# Designing a minibinder against an SH3 domain-containing protein

The binder covers a largely hydrophobic surface formed by the target's N-terminal strand, its C-terminal stretch and neighbouring strands. The target is an SH3 domain-containing protein from Pseudomonadota, possibly just one domain of it. Every structure and outcome here is computed, and none is measured.

Target sequence: MHYIFPDGTFVIATKSYQRFYDDPIVLKAGEAALPIGGKETDIEGWLWCRGDDGREGWVPESWLRQDGSRRIAIRDYNAIELSVASGDRLALIFSEGGYLFCRSREGETGWLPDGIMRLDAGN

Starting binder, 84 residues: MDFEVLTAFAAALARILAERLGVEESEIVIIVYARSDDYEFELAYTDTDDGGREVQRSVRFPNPDLTLSDEEKRAIIDRAIAAN

The binder presents its first helix and first strand to this surface. Each step changes the incumbent, the best design so far, and is compared with it.

## The helix, the strand and their loops

Step 1. What does A34K, near the end of the binder's first strand, do?

Result: It ranks worse. Ala34 only grazes the target's Leu119, and with lysine the complex cannot be modelled with confidence. A long, charged side chain may fit poorly beside that leucine.

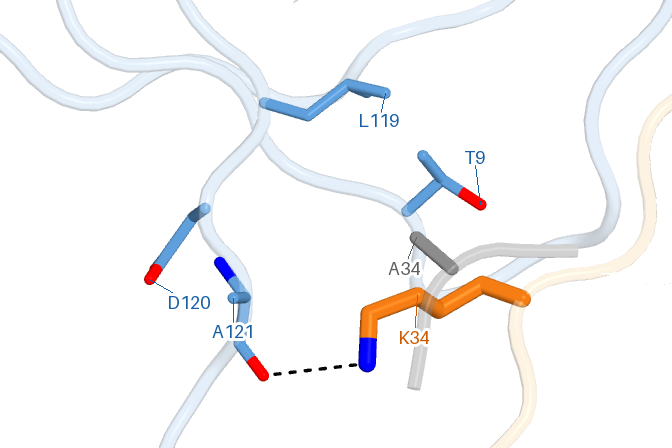
A34K near the target's Thr9, Leu119, Asp120 and Ala121, with the old side chain gray, the new one orange and target residues blue. Only one of the repeated predictions is pictured each time, with dashes for its possible hydrogen bonds; some don't hold up in repeat predictions, and the text doesn't count them.

Step 2. How do F3A and A10L in the helix fare with V32F in the strand?

Result: Computed binding goes down. In the incumbent, Phe3 lies against the target's Phe5, Leu92, Leu100, Asp114 and Leu119, Ala10 meets its Tyr3, and Val32 meets its Phe5. The variant has no reliable placement. Removing the ring could leave a hollow, and the larger residues could crowd the interface.

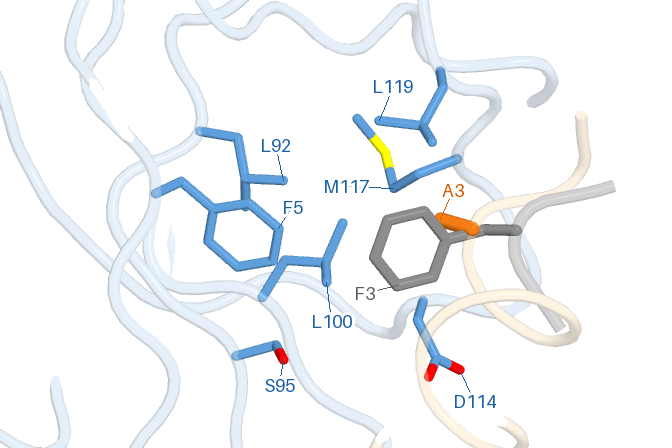
F3A among the target's Phe5, Leu92, Leu100, Asp114 and Leu119.

Step 3. What about F3R and A11F in the helix, plus I31W in the strand?

Result: This is a predicted loss, with the binding mode left uncertain. Arginine brings charge to Phe3's mostly nonpolar site. Large rings replace Ala11, which brushes the target's Met1 and Tyr3, and Ile31, which rests on its Ile4. Any of these could be responsible.

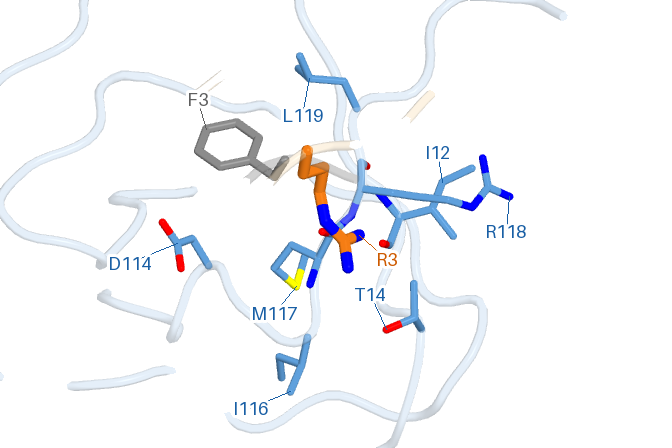
F3R, laid onto the earlier design's pose, near the target's Asp114, Met117, Arg118 and Leu119.

Step 4. What happens with E25F, in the loop before the strand?

Result: The variant scores below the incumbent. Glu25 touches the target's Met1, but phenylalanine yields no dependable model. A ring might seem a natural partner for methionine, so the contacts do not explain this.

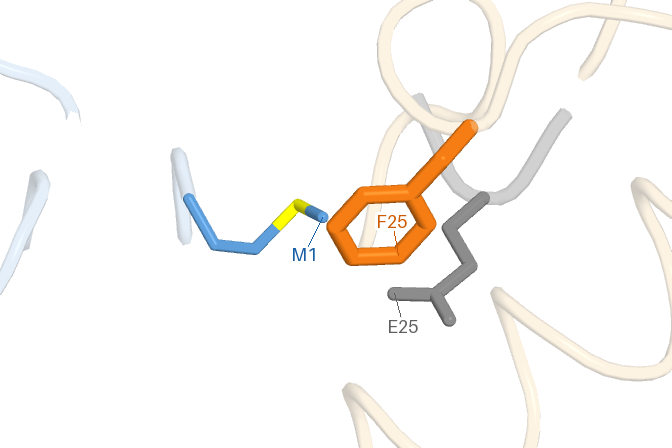
E25F beside the target's Met1.

Step 5. How does V32L, within the strand, compare?

Result: It is predicted to bind worse. Val32 forms a backbone hydrogen bond with the target's Ile4 and leans on its Phe5, whereas the leucine variant cannot be placed reliably. Leucine branches farther from the backbone and favors strands less than valine does, which may matter here.

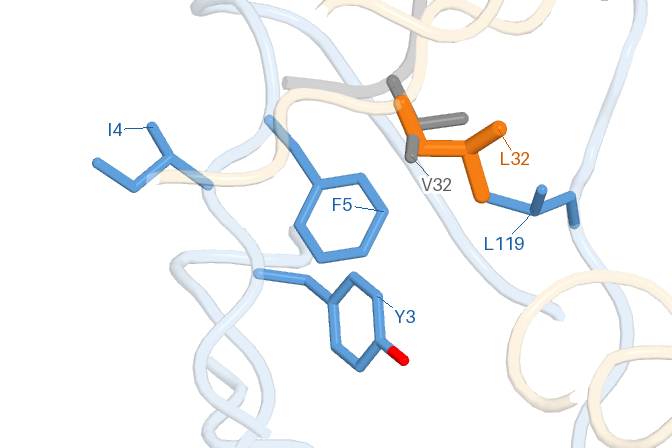
V32L near the target's Tyr3, Ile4, Phe5 and Leu119.

Step 6. What comes of I31N in the strand with R35W and S36E in the following loop?

Result: The trio ranks worse and has no clear docking position. Asparagine replaces a hydrophobic partner of the target's Ile4. Arg35 skims the target's Ala121, and Ser36 hydrogen-bonds to that alanine, backbone to backbone. The separate effects cannot be untangled.

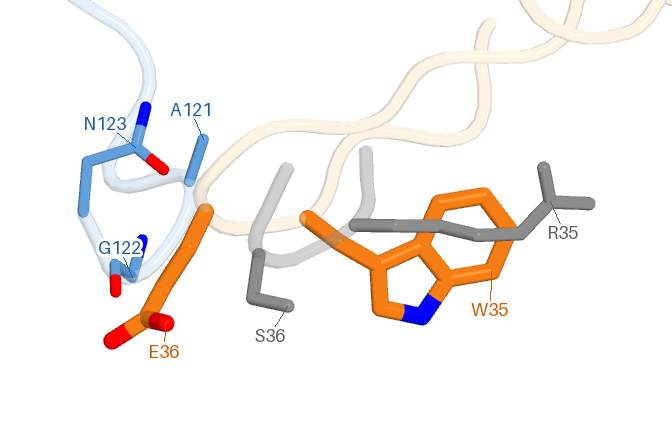
S36E and R35W, laid onto the earlier design's pose, near the target's Ala121, Gly122 and Asn123.

Step 7. What does V32I do in the strand?

Result: It brings a large predicted gain and becomes the incumbent. Ile32 keeps the backbone bond to the target's Ile4 and the contact with Phe5, and also reaches Tyr3. Elsewhere, the binder's Ile31 picks up the target's Pro6, while Phe3 loses Asp114 and Val29 loses its packing on Ile4. Isoleucine adds a carbon but, unlike leucine, keeps valine's branching next to the backbone, so it probably fills space while preserving the strand.

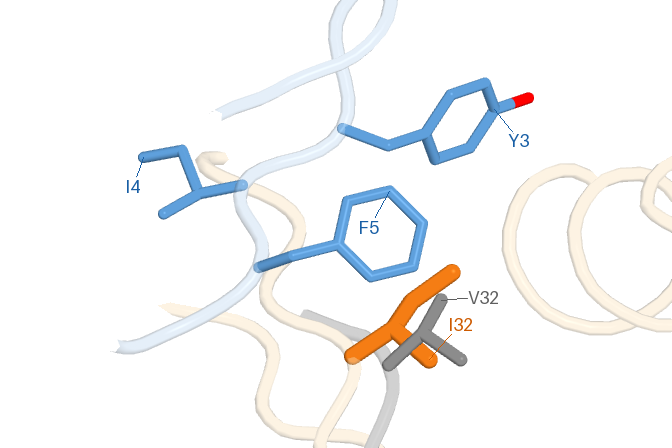
V32I with the target's Tyr3, Ile4 and Phe5.

## The helix face and the strand pairing

Step 8. How does A11V in the helix fare alongside S36A in the loop?

Result: Computed binding falls sharply, and the arrangement becomes uncertain. The incumbent's Ala11 lightly touches the target's Met1 and Tyr3, and Ser36 now only grazes Ala121 and Gly122. Valine may be too bulky or ill suited to the helix, though the lost serine hydroxyl could also matter.

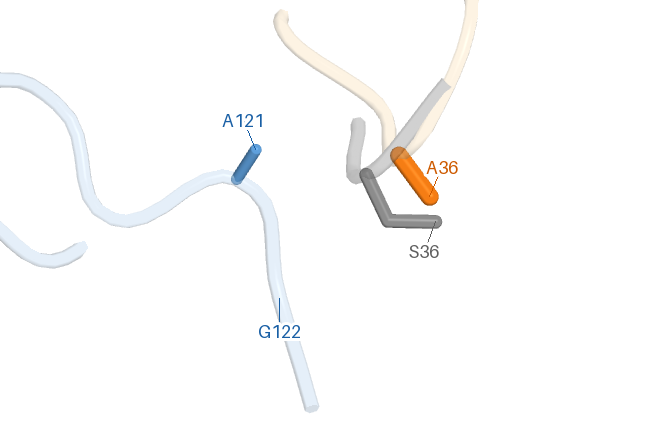
S36A near the target's Ala121 and Gly122.

Step 9. What follows from T7I in the helix with I30Q and I31L in the strand?

Result: They rank far worse, leaving no trustworthy model. In the incumbent, Thr7 hydrogen-bonds to and rests on the target's Tyr3. Ile30 covers the target's Met1 and Tyr3 and pairs with the Ile4 backbone, while Ile31 meets Ile4 and Pro6. Polar glutamine and the loss of two strand-favoring residues are plausible causes.

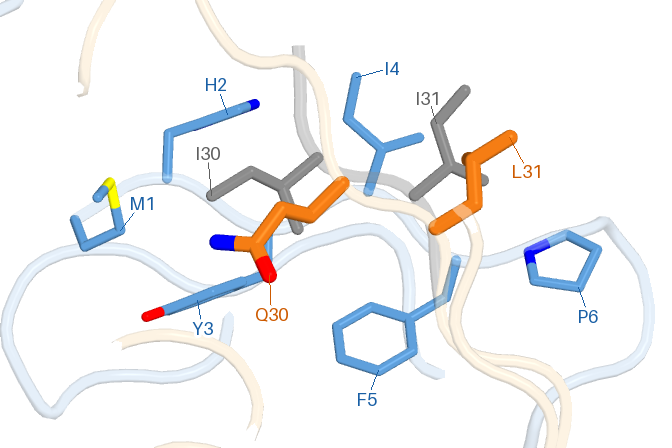
I30Q and I31L along the target's Met1 through Pro6.

Step 10. What about A11G in the helix and A44E in the second strand?

Result: The pair scores above the incumbent and is carried forward. Gly11 brushes the target's Met1 and Tyr3 as alanine did, and position 44 has no lasting target contact before or after. The binder's Phe3 regains the target's Asp114. Glycine may let the helix settle differently, but neither change is isolated.

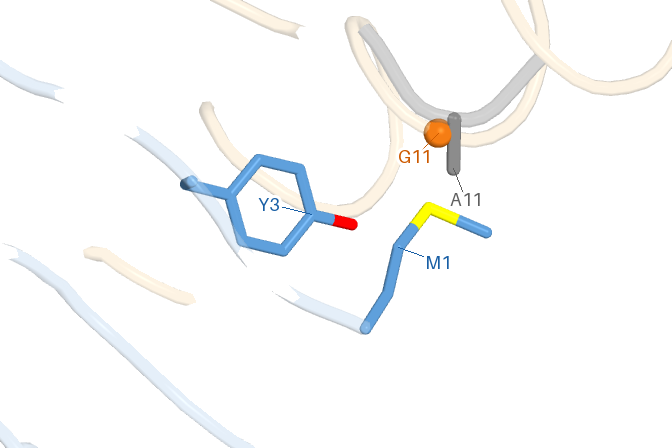
A11G near the target's Met1 and Tyr3.

Step 11. How do V29L and I30Y in the strand do with S36W in the loop?

Result: The design is predicted to bind far worse, with no credible placement. Val29 and Ser36 make only glancing contacts, with the target's Ile4 and Ala121 respectively. Ile30 is more closely engaged, and a tyrosine there could crowd the target's Met1 and Tyr3, although all three side chains grow.

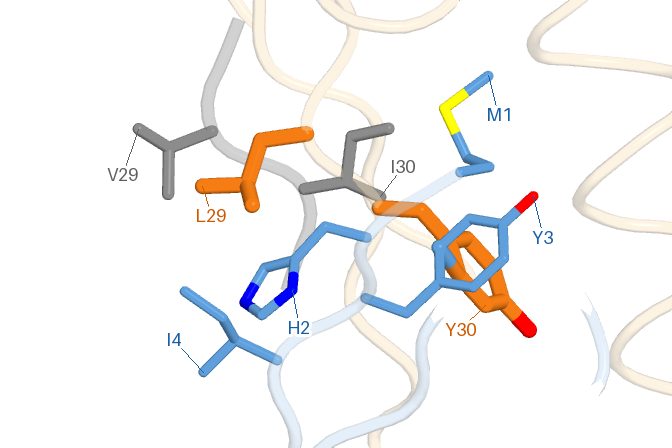
I30Y and V29L near the target's Met1, His2, Tyr3 and Ile4.

Step 12. What happens with T7D and G11E in the helix and I32D in the strand?

Result: The predicted loss is large, and the binding mode is unresolved. Thr7, Gly11 and Ile32 all face the target's Tyr3, and Ile32 also meets its Phe5. Three acidic groups would probably have to shed water there with no positive partner to compensate.

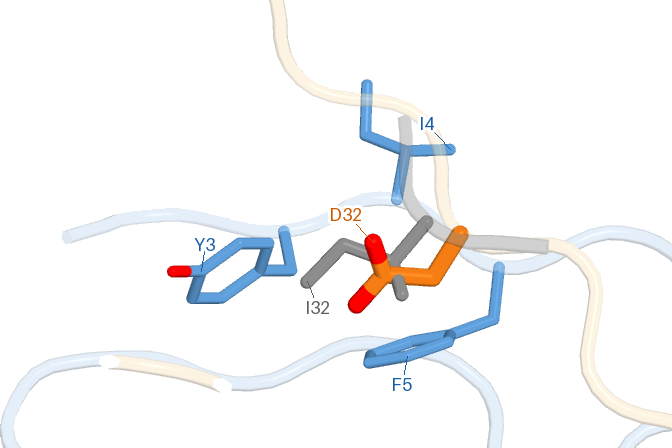
I32D near the target's Tyr3, Ile4 and Phe5.

## Around the target's Leu119 and back along the strand

Step 13. What does L6I, in the helix, do?

Result: It ranks about the same and is not kept. Both isomers just brush the target's Leu119, which may be why their shape matters little. The binder's Tyr39 gains a contact with Leu119, without evident benefit.

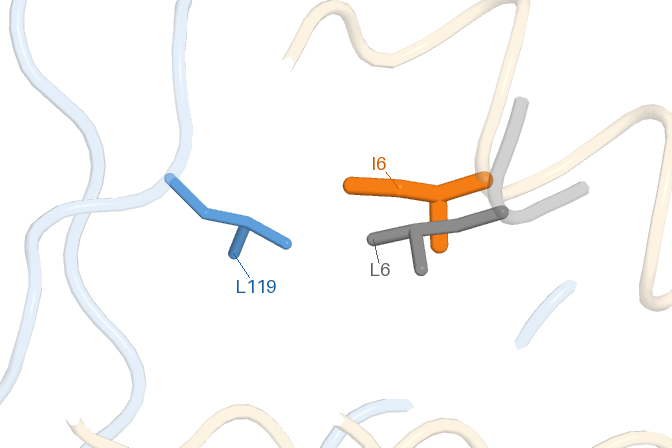
L6I beside the target's Leu119.

Step 14. How do F3Y and T7L in the helix combine with E25F in the loop?

Result: Computed binding goes down steeply. Phe3 by now touches the target's Phe5, Val11, Leu92, Leu100, Asp114, Met117, Arg118 and Leu119. Tyrosine retains only Leu100, Asp114 and Leu119, suggesting that its hydroxyl keeps the ring from seating. Leu7 preserves the backbone hydrogen bond and packing with the target's Tyr3, and Phe25 still meets Met1. E25F ranked worse alone, however, so the loss may be shared.

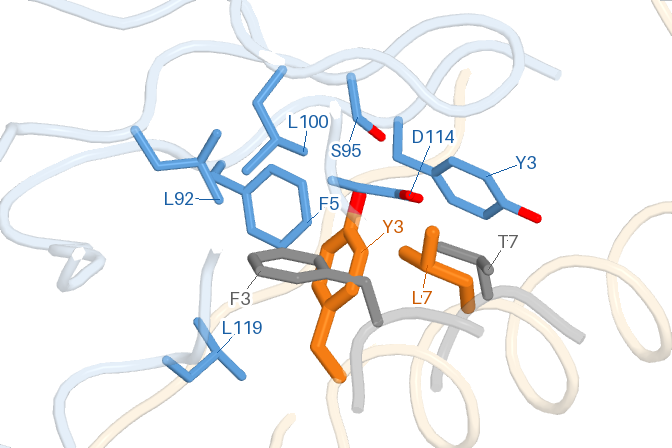
F3Y and T7L near the target's Tyr3, Phe5, Leu92, Leu100, Asp114 and Leu119.

Step 15. What about S36Q, in the loop after the strand?

Result: Computed binding is essentially unchanged, and serine stays. Either residue only skims the target's Ala121, so this peripheral site seems to accept another neutral polar side chain.

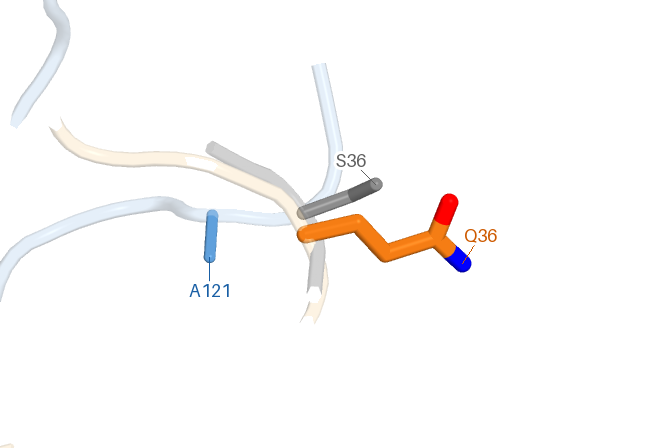
S36Q beside the target's Ala121.

Step 16. How does A34P fare near the strand's end?

Result: It is predicted to bind better and joins the incumbent. Ala34 at this point rests on the target's Leu119, and proline keeps that contact while adding Pro6. The binder's Arg15 gains the target's Met1 and Val29 regains Ile4, while Ile31 loses Pro6. Unlike lysine, proline is compact and nonpolar, and it may also stiffen the backbone in a useful shape.

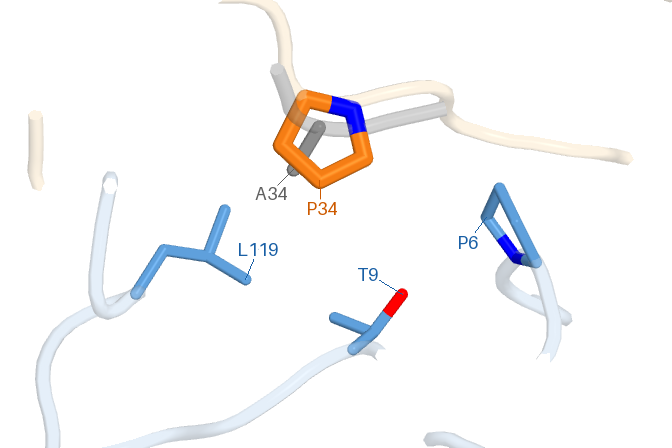
A34P near the target's Pro6, Thr9 and Leu119.

Step 17. What do D2E and E24D, both in loops, do with I31T in the strand?

Result: Together they rank better and are kept. Positions 2 and 24 have no persistent target contact in either form. Thr31 lies on the target's Ile4 as isoleucine did, and Val29 loses its packing there. Threonine retains strand-favoring branching, but the contacts do not explain the gain or single out a change.

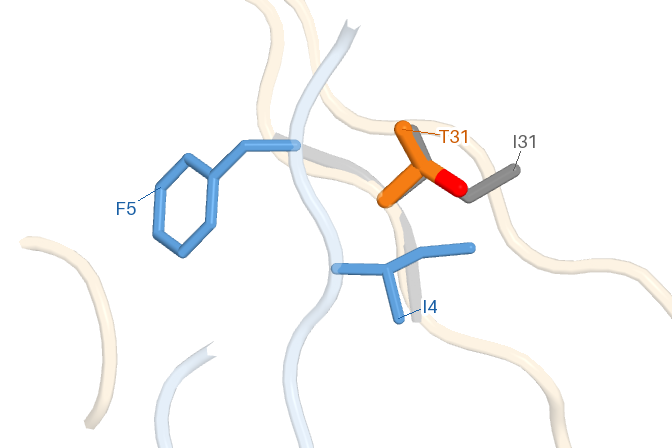
I31T near the target's Ile4 and Phe5.

## The whole interface

The best design overall carries D2E, A11G, E24D, I31T, V32I, A34P and A44E. It ranks far better than the start, and its interface is predicted with confidence.

Final binder: MEFEVLTAFAGALARILAERLGVDESEIVITIYPRSDDYEFELEYTDTDDGGREVQRSVRFPNPDLTLSDEEKRAIIDRAIAAN

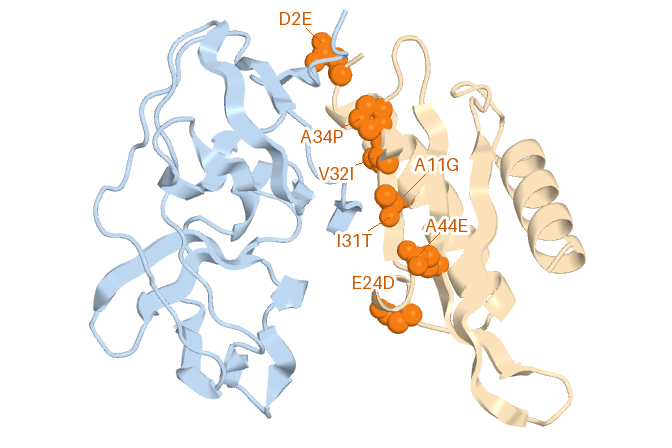
The final complex, with the target pale blue, the binder pale orange and side chains that differ from the start as orange spheres.

What does this target want from a binder? The predictions favor a strand that pairs with the backbone of the target's Ile4 through binder positions 30 and 32. Isoleucine suits both, covering the target's Met1, Tyr3 and Phe5, and V32I is the clearest single gain. Threonine serves at 31, while Tyr33 and a compact proline at 34 meet the target's Pro6, with the proline also reaching Leu119.

On the helix, they favor phenylalanine at position 3, in the hydrophobic site around the target's Phe5, Leu92, Leu100 and Leu119. Small, uncharged residues at 7, 10 and 11 face the target's Tyr3, and the binder's Arg15 and Glu25 flank its Met1.

The predictions disfavor leucine at 32, lysine at 34 and phenylalanine at 25, each tested alone. Evidence from combined changes also argues, less directly, against replacing Phe3 or Ile30, enlarging position 11, or placing acidic groups against the target's aromatic rings.